Designing a nanobody against an acyl carrier protein

A phenylalanine stands out from a helix of the acyl carrier protein of Enhygromyxa salina, with greasy side chains around it and a serine one turn away. This patch is the site for our binder, a nanobody. No experiment lies behind what follows: all structures and effects on binding are computed.

The target sequence is MHAHQAQTDPVALIEELTNMIAHKLDVRIDEADITPTVPLLEGGLLLDSMILFELITLIEQRYEVVFPSDGLNTENFANLTVLAGHVNGLIAAKAGQGGRG

The starting nanobody is QVQLQESGGGLVQAGGSLRLSCAASGNTSRVKLYGWYRQAPGKERELVASITSDGSTYYADSVKGRFTISRDNAKNTVYLQMNSLKPEDTAVYYCAASLLYSEREIPYIEIFMDYWGQGTQVTVSS

In silico complex, binder last:
Amino acid sequence: MHAHQAQTDPVALIEELTNMIAHKLDVRIDEADITPTVPLLEGGLLLDSMILFELITLIEQRYEVVFPSDGLNTENFANLTVLAGHVNGLIAAKAGQGGRG
Amino acid sequence: QVQLQESGGGLVQAGGSLRLSCAASGNTSRVKLYGWYRQAPGKERELVASITSDGSTYYADSVKGRFTISRDNAKNTVYLQMNSLKPEDTAVYYCAASLLYSEREIPYIEIFMDYWGQGTQVTVSS
């Protein structure tokens, strides 16, 4: 119940994504270095393809969404602010078609 | 770290051939896939061909039958043999490498290419 309300809140979503990166992925990144605007890839956290794939899997499982192939791009994965916006869009699209699941 | 350096580009007449080379160095044992991409002026970068560590290959329809991707494991080098070249093959060609092996479609998506070369220009005159 309350987790669904927090999913549409961009601050709460960024915090959940931060937790995934800091604590659920096999990375050595301090949570303090994971800011809403730090680049996830080149010039920032340097998440590699295996970590990105795991992150995508965690997001899809947690929010019961599916990233379309054309949404898997450097623009949508630029930083957590952008990624959270995209994830919120996927959550909203699912709710509009049959409810959150 | 993996470093990729392309070579072999240049100017060639239509109908001609070129062979591109991509020399890989560093921790190459973890690479699961190499790919050749190209970007023509004003167009998005597109996959041309790829080869997995197990030797499986993929080709874009526009180059199938004309281009051949191969690798020499002893030299850590990936090649793109380009035959029957056309003016529409004019582009900057990039070598890329991925550490990810999963479903075939996912490893070919550009965001999953971990390493990129600087590119080599191929120009095909009519």
């Amino acid at each position: 119940m309350h987790a669904h309300q927090a999913q549409t809140d961009p601050v709460a979503l960024i915090e959940e994504l931060t937790n995934m990166i800091a604590h659920k992925l096999d990375v050595r990144i301090d949570e303090a270095d994971i800011t809403p605007t730090v680049p996830l890839l080149e010039g920032g956290l340097l998440l590699d393809s295996m970590i990105l794939f795991e992150l995508i899997t965690l997001i899809e499982q947690r929010y019961e969404v599916v990233f379309p192939s054309d949404g898997l791009n450097t623009e949508n994965f630029a930083n957590l602010t952008v990624l959270a916006g995209h994830v919120n869009g996927l959550i909203a699209a699912k709710a509009g078609q049959g409810g959150r699941g | 770290q993996v470093q990729l350096q392309e070579s072999g580009g240049g100017l060639v007449q239509a109908g001609g051939s070129l062979r591109l080379s991509c020399a890989a160095s560093g921790n190459t044992s973890r690479v699961k896939l190499y790919g050749w991409y190209r970007q023509a002026p004003g167009k998005e970068r597109e996959l041309v061909a790829s080869i997995t560590s197990d030797g499986s290959t993929y080709y874009a329809d526009s180059v199938k039958g004309r281009f051949t991707i191969s690798r020499d494991n002893a030299k850590n080098t990936v090649y793109l043999q380009m035959n029957s070249l056309k003016p529409e093959d004019t582009a900057v060609y990039y070598c890329a490498a991925s550490l990810l092996y999963s479903e075939r479609e996912i490893p070919y998506i550009e965001i999953f290419m971990d390493y990129w070369g600087q590119g080599t220009q191929v120009t095909v005159s009519s």

Numbering runs sequentially along each chain rather than by an antibody scheme. At the start, the binder meets the target through its CDR3 loop, with Leu100, Ile106 and Phe112 around that phenylalanine, the target's Phe53. Every substitution is in the binder, and in CDR3 unless noted. Each design is compared with the working design, the best so far.

Q: Is leucine in place of Ile111 positive, negative or null for affinity?

A: Positive, the prediction says. Isoleucine lies against the target's Leu72, Asn73, Thr74 and Phe77. Leucine keeps all four and adds Leu52, perhaps because branching farther from the backbone suits this largely hydrophobic patch. The binder's Arg104 also gains a salt bridge with the target's Glu60. Leu111 enters the working design.

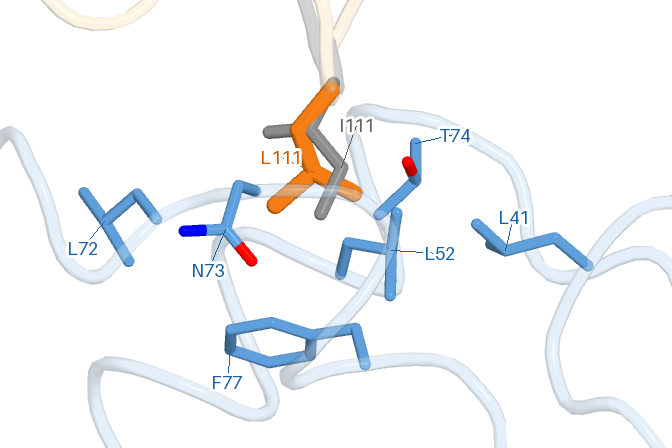
Leucine (orange) in place of Ile111 (gray), with target residues in blue, including Leu52, Leu72 and Phe77. These views use one predicted model apiece and draw its polar contacts as dashes; only those that persist from model to model count as bonds in the text.

Q: Does glutamate in place of Asp114 make the binder stick better?

A: No, predicted binding is far worse. Aspartate hydrogen-bonds to the backbone and side chain of the target's Ser49, despite the like charge of Asp48 beside it. With glutamate, the binder cannot be placed reliably. The charge is unchanged, so the extra carbon probably spoils the hydrogen-bond geometry.

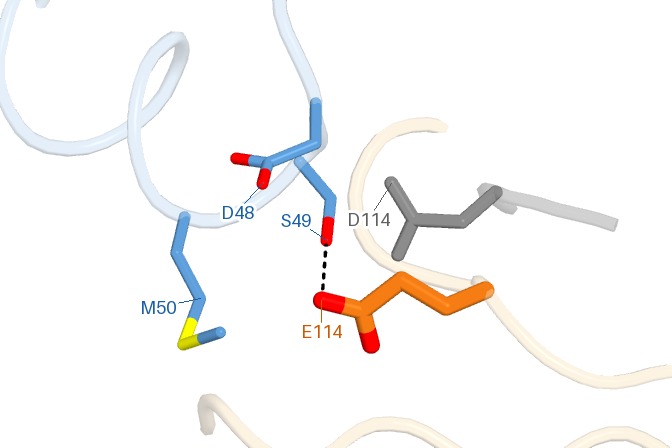
Glutamate in place of Asp114, near the target's Asp48, Ser49 and Met50.

Q: Are tyrosine in place of Ile109 and serine in place of Asp114 together enhancing, neutral or detrimental?

A: Strongly detrimental in the model, which finds no trustworthy pose. Tyrosine is bulkier than the isoleucine resting on the target's Leu72, and serine lacks the carboxylate that holds Ser49. Either could be responsible.

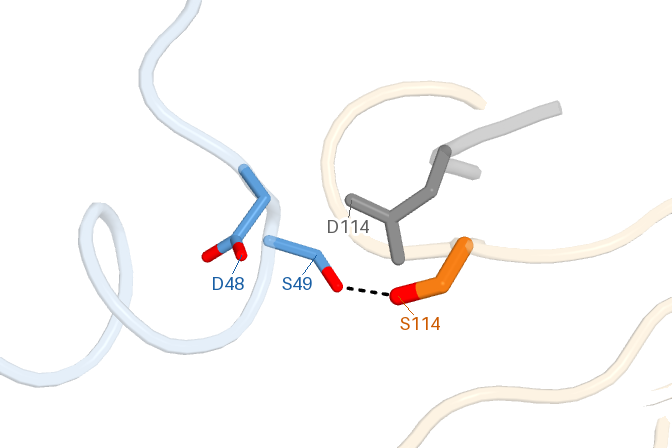
Serine in place of Asp114, near the target's Asp48 and Ser49.

Q: True or false: valine in place of Pro107 would impair recognition of the target?

A: False; recognition is predicted to improve. Neither residue touches the target steadily, but the binder's Ser102 now meets the target's Phe53, and its Ile109 reaches the target's Ser69. Removing proline's backbone constraint may let the loop settle more closely. Val107 is carried forward.

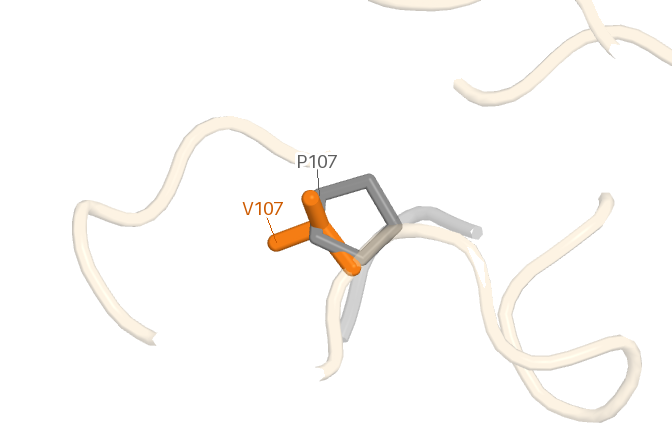
Valine in place of Pro107, with no target residue close enough to draw.

Q: How would you rate isoleucine in place of both Leu100 and Leu111?

A: Negative, most likely, going by the model. Ile100 keeps leucine's contacts with the target's Met50 and Phe53 and adds Ser49, but Ile111 loses Leu52 and Phe77. The binder's Arg104 also leaves the target's Phe53. The thinner packing may matter, though the two substitutions cannot be separated.

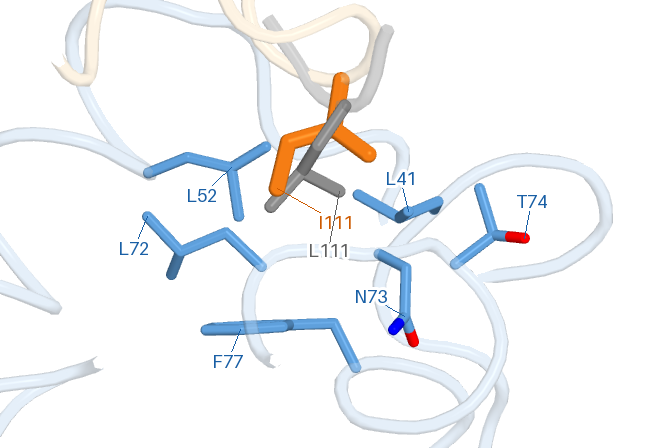
Isoleucine in place of Leu111, near the target's Leu52, Leu72 and Phe77.

Q: Would valine in place of Leu100 tighten binding?

A: No, it is predicted to weaken it greatly. Valine touches the target's Ser49 and Phe53 but gives up Met50, and the binder's Arg104 loses its contact with that phenylalanine. Leucine's extra reach seems necessary to cover both hydrophobic side chains.

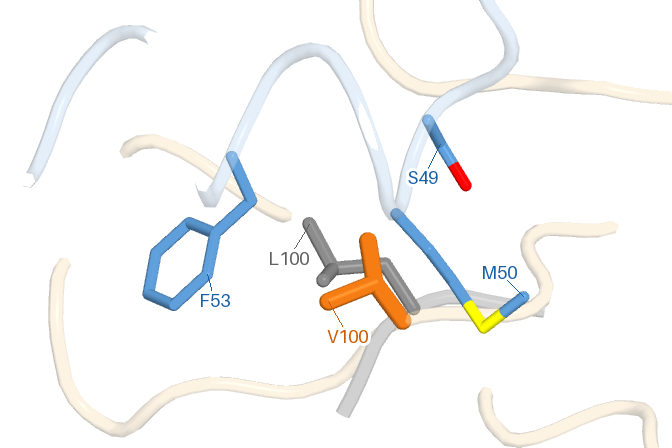
Valine in place of Leu100, near the target's Ser49, Met50 and Phe53.

Q: How would you classify glycine in place of Ser102 with histidine in place of Ile109?

A: Highly detrimental to computed affinity. Glycine loses serine's contact with the target's Phe53. Histidine still meets the target's Ser69 and Leu72, though its polar ring may suit leucine poorly. The binder's Asp114 also comes close to the target's like-charged Asp48. No single cause is isolated.

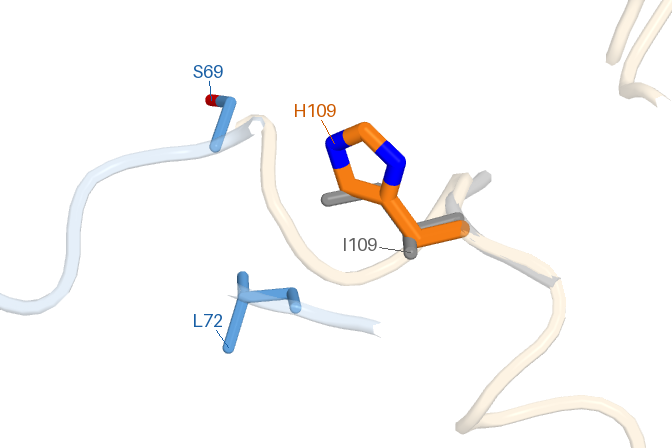
Histidine in place of Ile109, beside the target's Ser69 and Leu72.

Q: True or false: aspartate in place of Ser98 with serine in place of Leu100 would impair recognition?

A: True, and severely, by prediction; no dependable pose emerges. The binder's Ser98 only grazes the target's Ser49, and aspartate would bring negative charge toward that already acidic region. Serine at 100 would remove the greasy cover over the target's Met50 and Phe53. Both may contribute.

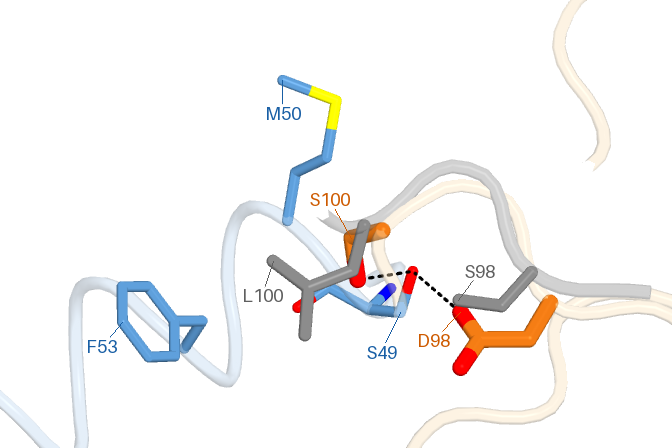
Aspartate in place of Ser98 and serine in place of Leu100, near the target's Ser49, Met50 and Phe53.

Q: Is methionine in place of Phe112 positive, negative or null?

A: Negative for predicted affinity. Phenylalanine spans the target's Ser49, Phe53, Ile56 and Leu72, whereas methionine meets only Ser49 and Leu52. Both are hydrophobic, but a flexible chain apparently fills this space less well than a broad, flat ring.

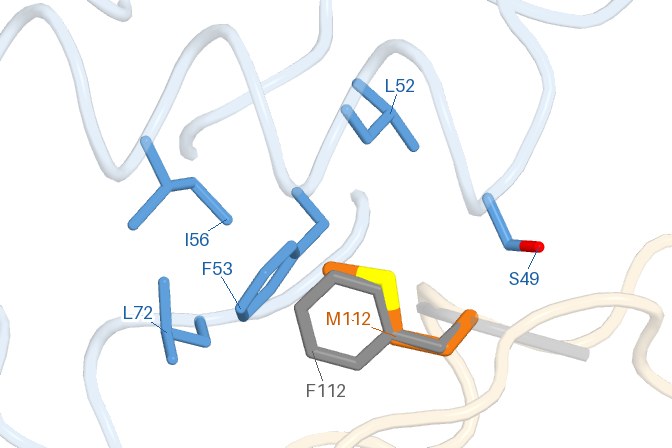
Methionine in place of Phe112, among the target's Leu52, Phe53, Ile56 and Leu72.

Q: Does methionine in place of Ile109 help the binder stick?

A: No, modelled binding gets worse. Isoleucine sits against the target's Ser69 and Leu72, which methionine only brushes. The binder's Leu111 also loses the target's Asn73, and new contacts elsewhere do not compensate. A compact, branched side chain seems the better fit.

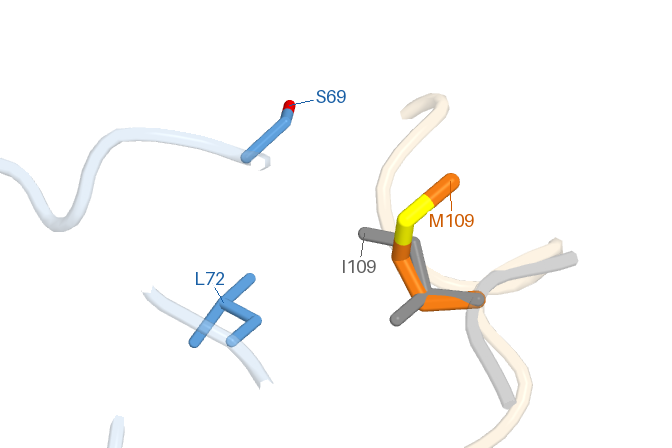
Methionine in place of Ile109, near the target's Ser69 and Leu72.

Q: Are tyrosine in place of Ile109 and leucine in place of Asp114 enhancing, neutral or detrimental?

A: Very detrimental, as computed, and the pose becomes uncertain. Leucine's side chain cannot supply aspartate's hydrogen bonds to the target's Ser49, and tyrosine may crowd Ser69 and Leu72. Since tyrosine again comes with a change at 114, its own effect is unknown.

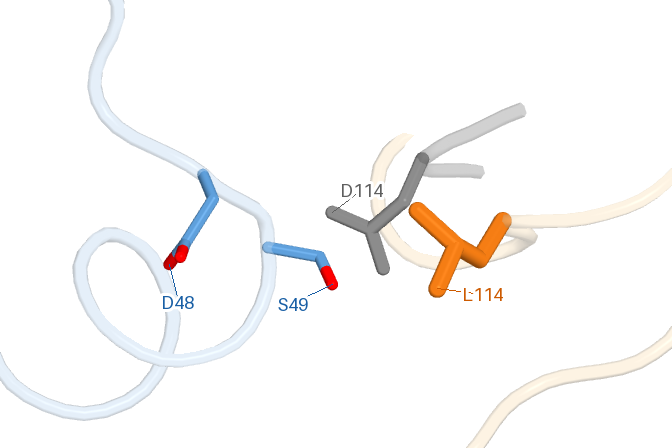
Leucine in place of Asp114, near the target's Asp48 and Ser49.

Q: True or false: valine in place of Ile109 with serine in place of Phe112 would impair recognition?

A: True; the predicted loss is large, with no convincing placement of the binder. Both side chains shrink where they had touched the target's Leu72. Losing the ring, which also meets the target's Phe53 and Ile56, is the more drastic change, but valine is not tested alone.

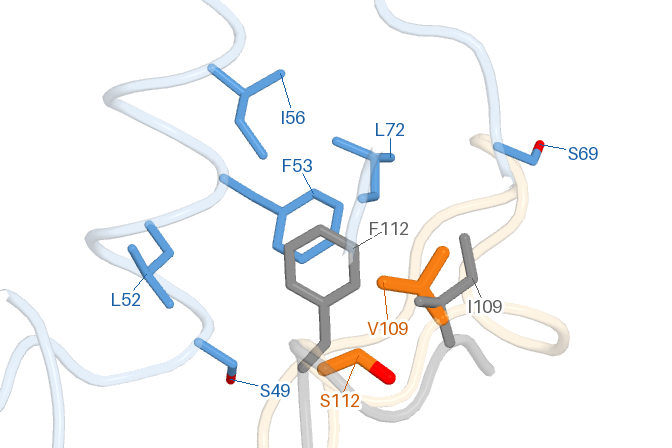
Valine in place of Ile109 and serine in place of Phe112, near the target's Phe53, Ser69 and Leu72.

Q: How would you rate arginine in place of Tyr58, in CDR2, with isoleucine in place of Leu111?

A: Positive, according to the model. Neither residue at 58 makes steady contact with the target. Ile111 keeps all of leucine's partners and adds the target's Leu41, while the binder's Phe112 picks up the target's Leu52. Isoleucine packed less widely in earlier designs, so its fit seems to depend on the rest of the binder. Neither substitution earns the credit alone, and both join the working design.

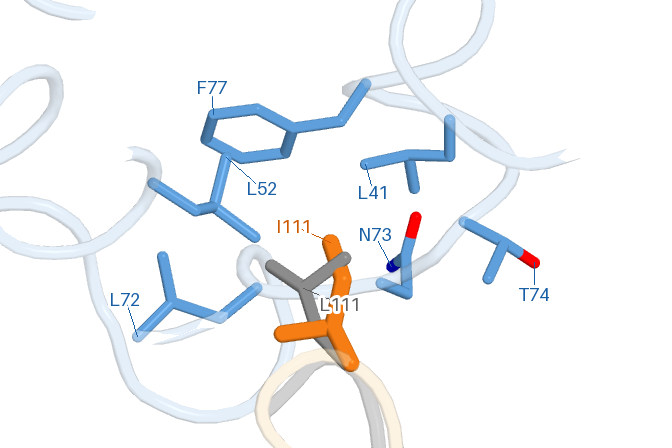
Isoleucine in place of Leu111, among the target's Leu41, Leu52, Leu72 and Phe77.

Q: Would tryptophan in place of Ser98 with tyrosine in place of Ile111 improve binding?

A: No, predicted binding falls sharply, and the model cannot settle on a pose. Tyrosine may be too large for the space among the target's Leu41, Leu52 and Phe77, or tryptophan may clash where serine only skimmed the target's Ser49.

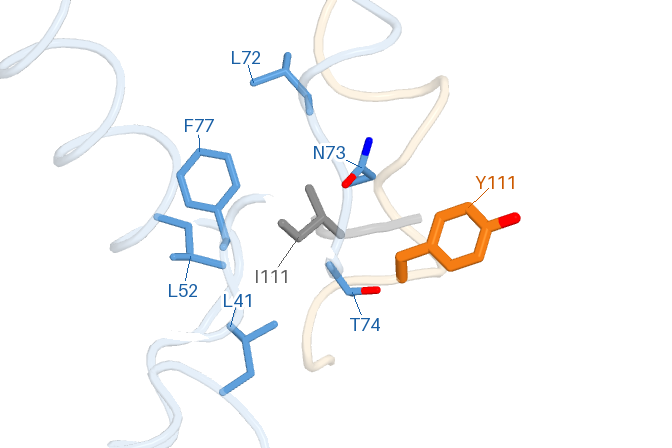
Tyrosine in place of Ile111, near the target's Leu41, Leu52 and Phe77.

Q: How would you classify alanine in place of Asp114?

A: Strongly detrimental to predicted affinity. Alanine scarcely reaches the target's Ser49, and both hydrogen bonds disappear. The binder's Phe112 also loses that serine, and its Ile111 loses the target's Leu41. Taken with the glutamate design, this suggests that Ser49 needs a hydrogen-bonding partner of just the right length.

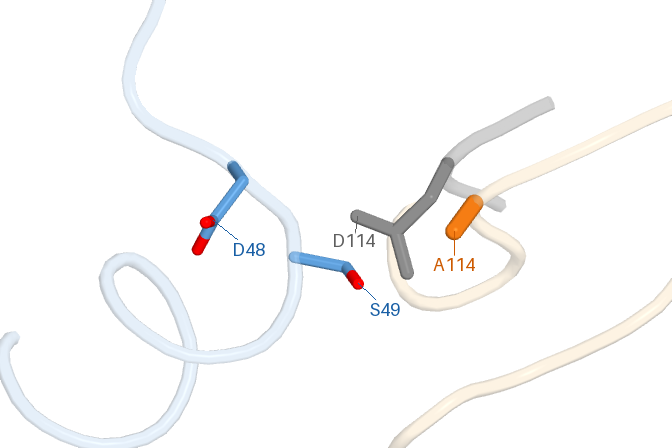
Alanine in place of Asp114, near the target's Asp48 and Ser49.

Q: True or false: phenylalanine in place of Leu100 with tyrosine in place of Phe112 would impair recognition?

A: True; the model expects a steep decline and offers no reliable pose. Both original residues press on the target's Phe53. A ring at 100 may crowd it, or tyrosine's hydroxyl may lack a partner among the target's Leu52, Ile56 and Leu72.

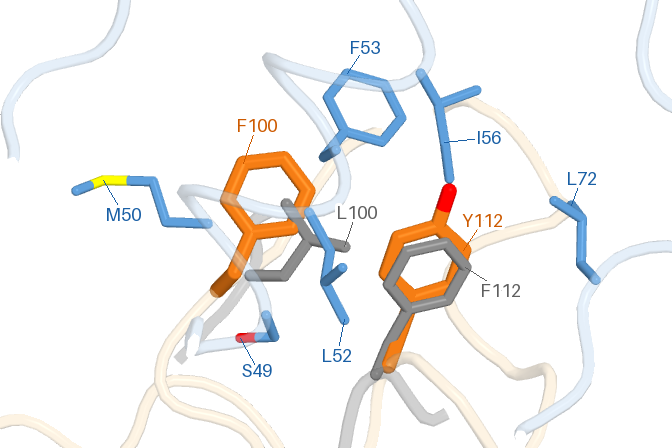
Phenylalanine in place of Leu100 and tyrosine in place of Phe112, around the target's Met50, Phe53 and Ile56.

Q: Is tyrosine in place of Leu100 with histidine in place of Phe112 positive, negative or null?

A: Strongly negative in the prediction, with the binder's position left in doubt. Both put polar groups where nonpolar side chains covered the target's Phe53 and its neighbors. That is a plausible cost, though it cannot be assigned to either one.

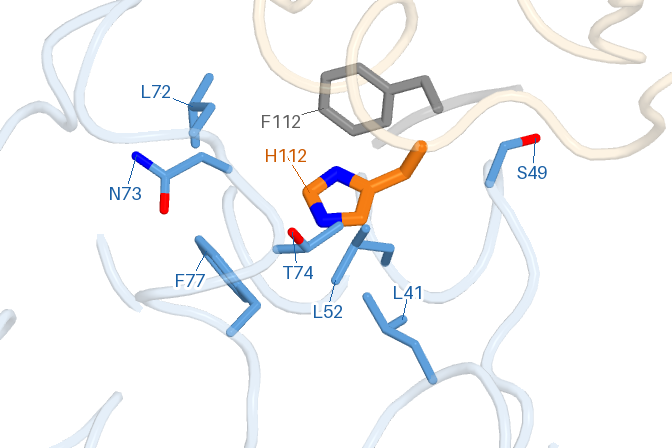
Histidine in place of Phe112, laid onto the earlier design's pose near the target's Ser49, Leu52 and Leu72.

The best design overall carries Arg58 and Val107, with position 111 back at isoleucine. It is predicted to bind far better than the starting nanobody, with a confidently modelled interface.

Its sequence is QVQLQESGGGLVQAGGSLRLSCAASGNTSRVKLYGWYRQAPGKERELVASITSDGSTRYADSVKGRFTISRDNAKNTVYLQMNSLKPEDTAVYYCAASLLYSEREIVYIEIFMDYWGQGTQVTVSS

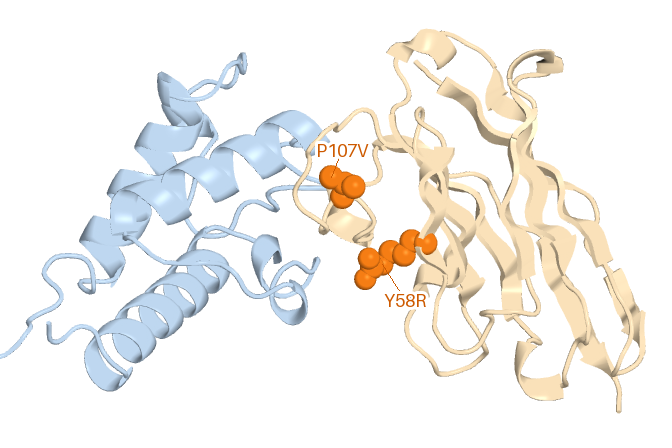
The final complex, with the target in pale blue, the binder in pale orange and side chains that differ from the start as orange spheres.

The predictions favor a closely fitted hydrophobic loop with a precise polar anchor. That anchor is the binder's Asp114, hydrogen-bonded to the target's Ser49. For the hydrophobic surface, they favor leucine at 100 over the target's Met50 and Phe53, and phenylalanine at 112 against its Leu52, Phe53, Ile56 and Leu72. Isoleucine suits 109, beside the target's Ser69 and Leu72, while isoleucine or leucine, depending on context, suits 111 near its Phe77. The binder's Ser102, Arg104 and Ile106 add cover on the target's Phe53, and that arginine pairs with the target's Glu60. Positions away from the interface count too, as valine in place of Pro107 shows.

The predictions argue against lengthening or removing the carboxylate at 114, shortening 100, or putting methionine at 109 or 112. Larger rings and polar groups at the hydrophobic positions also look best avoided, though that evidence comes only from paired substitutions.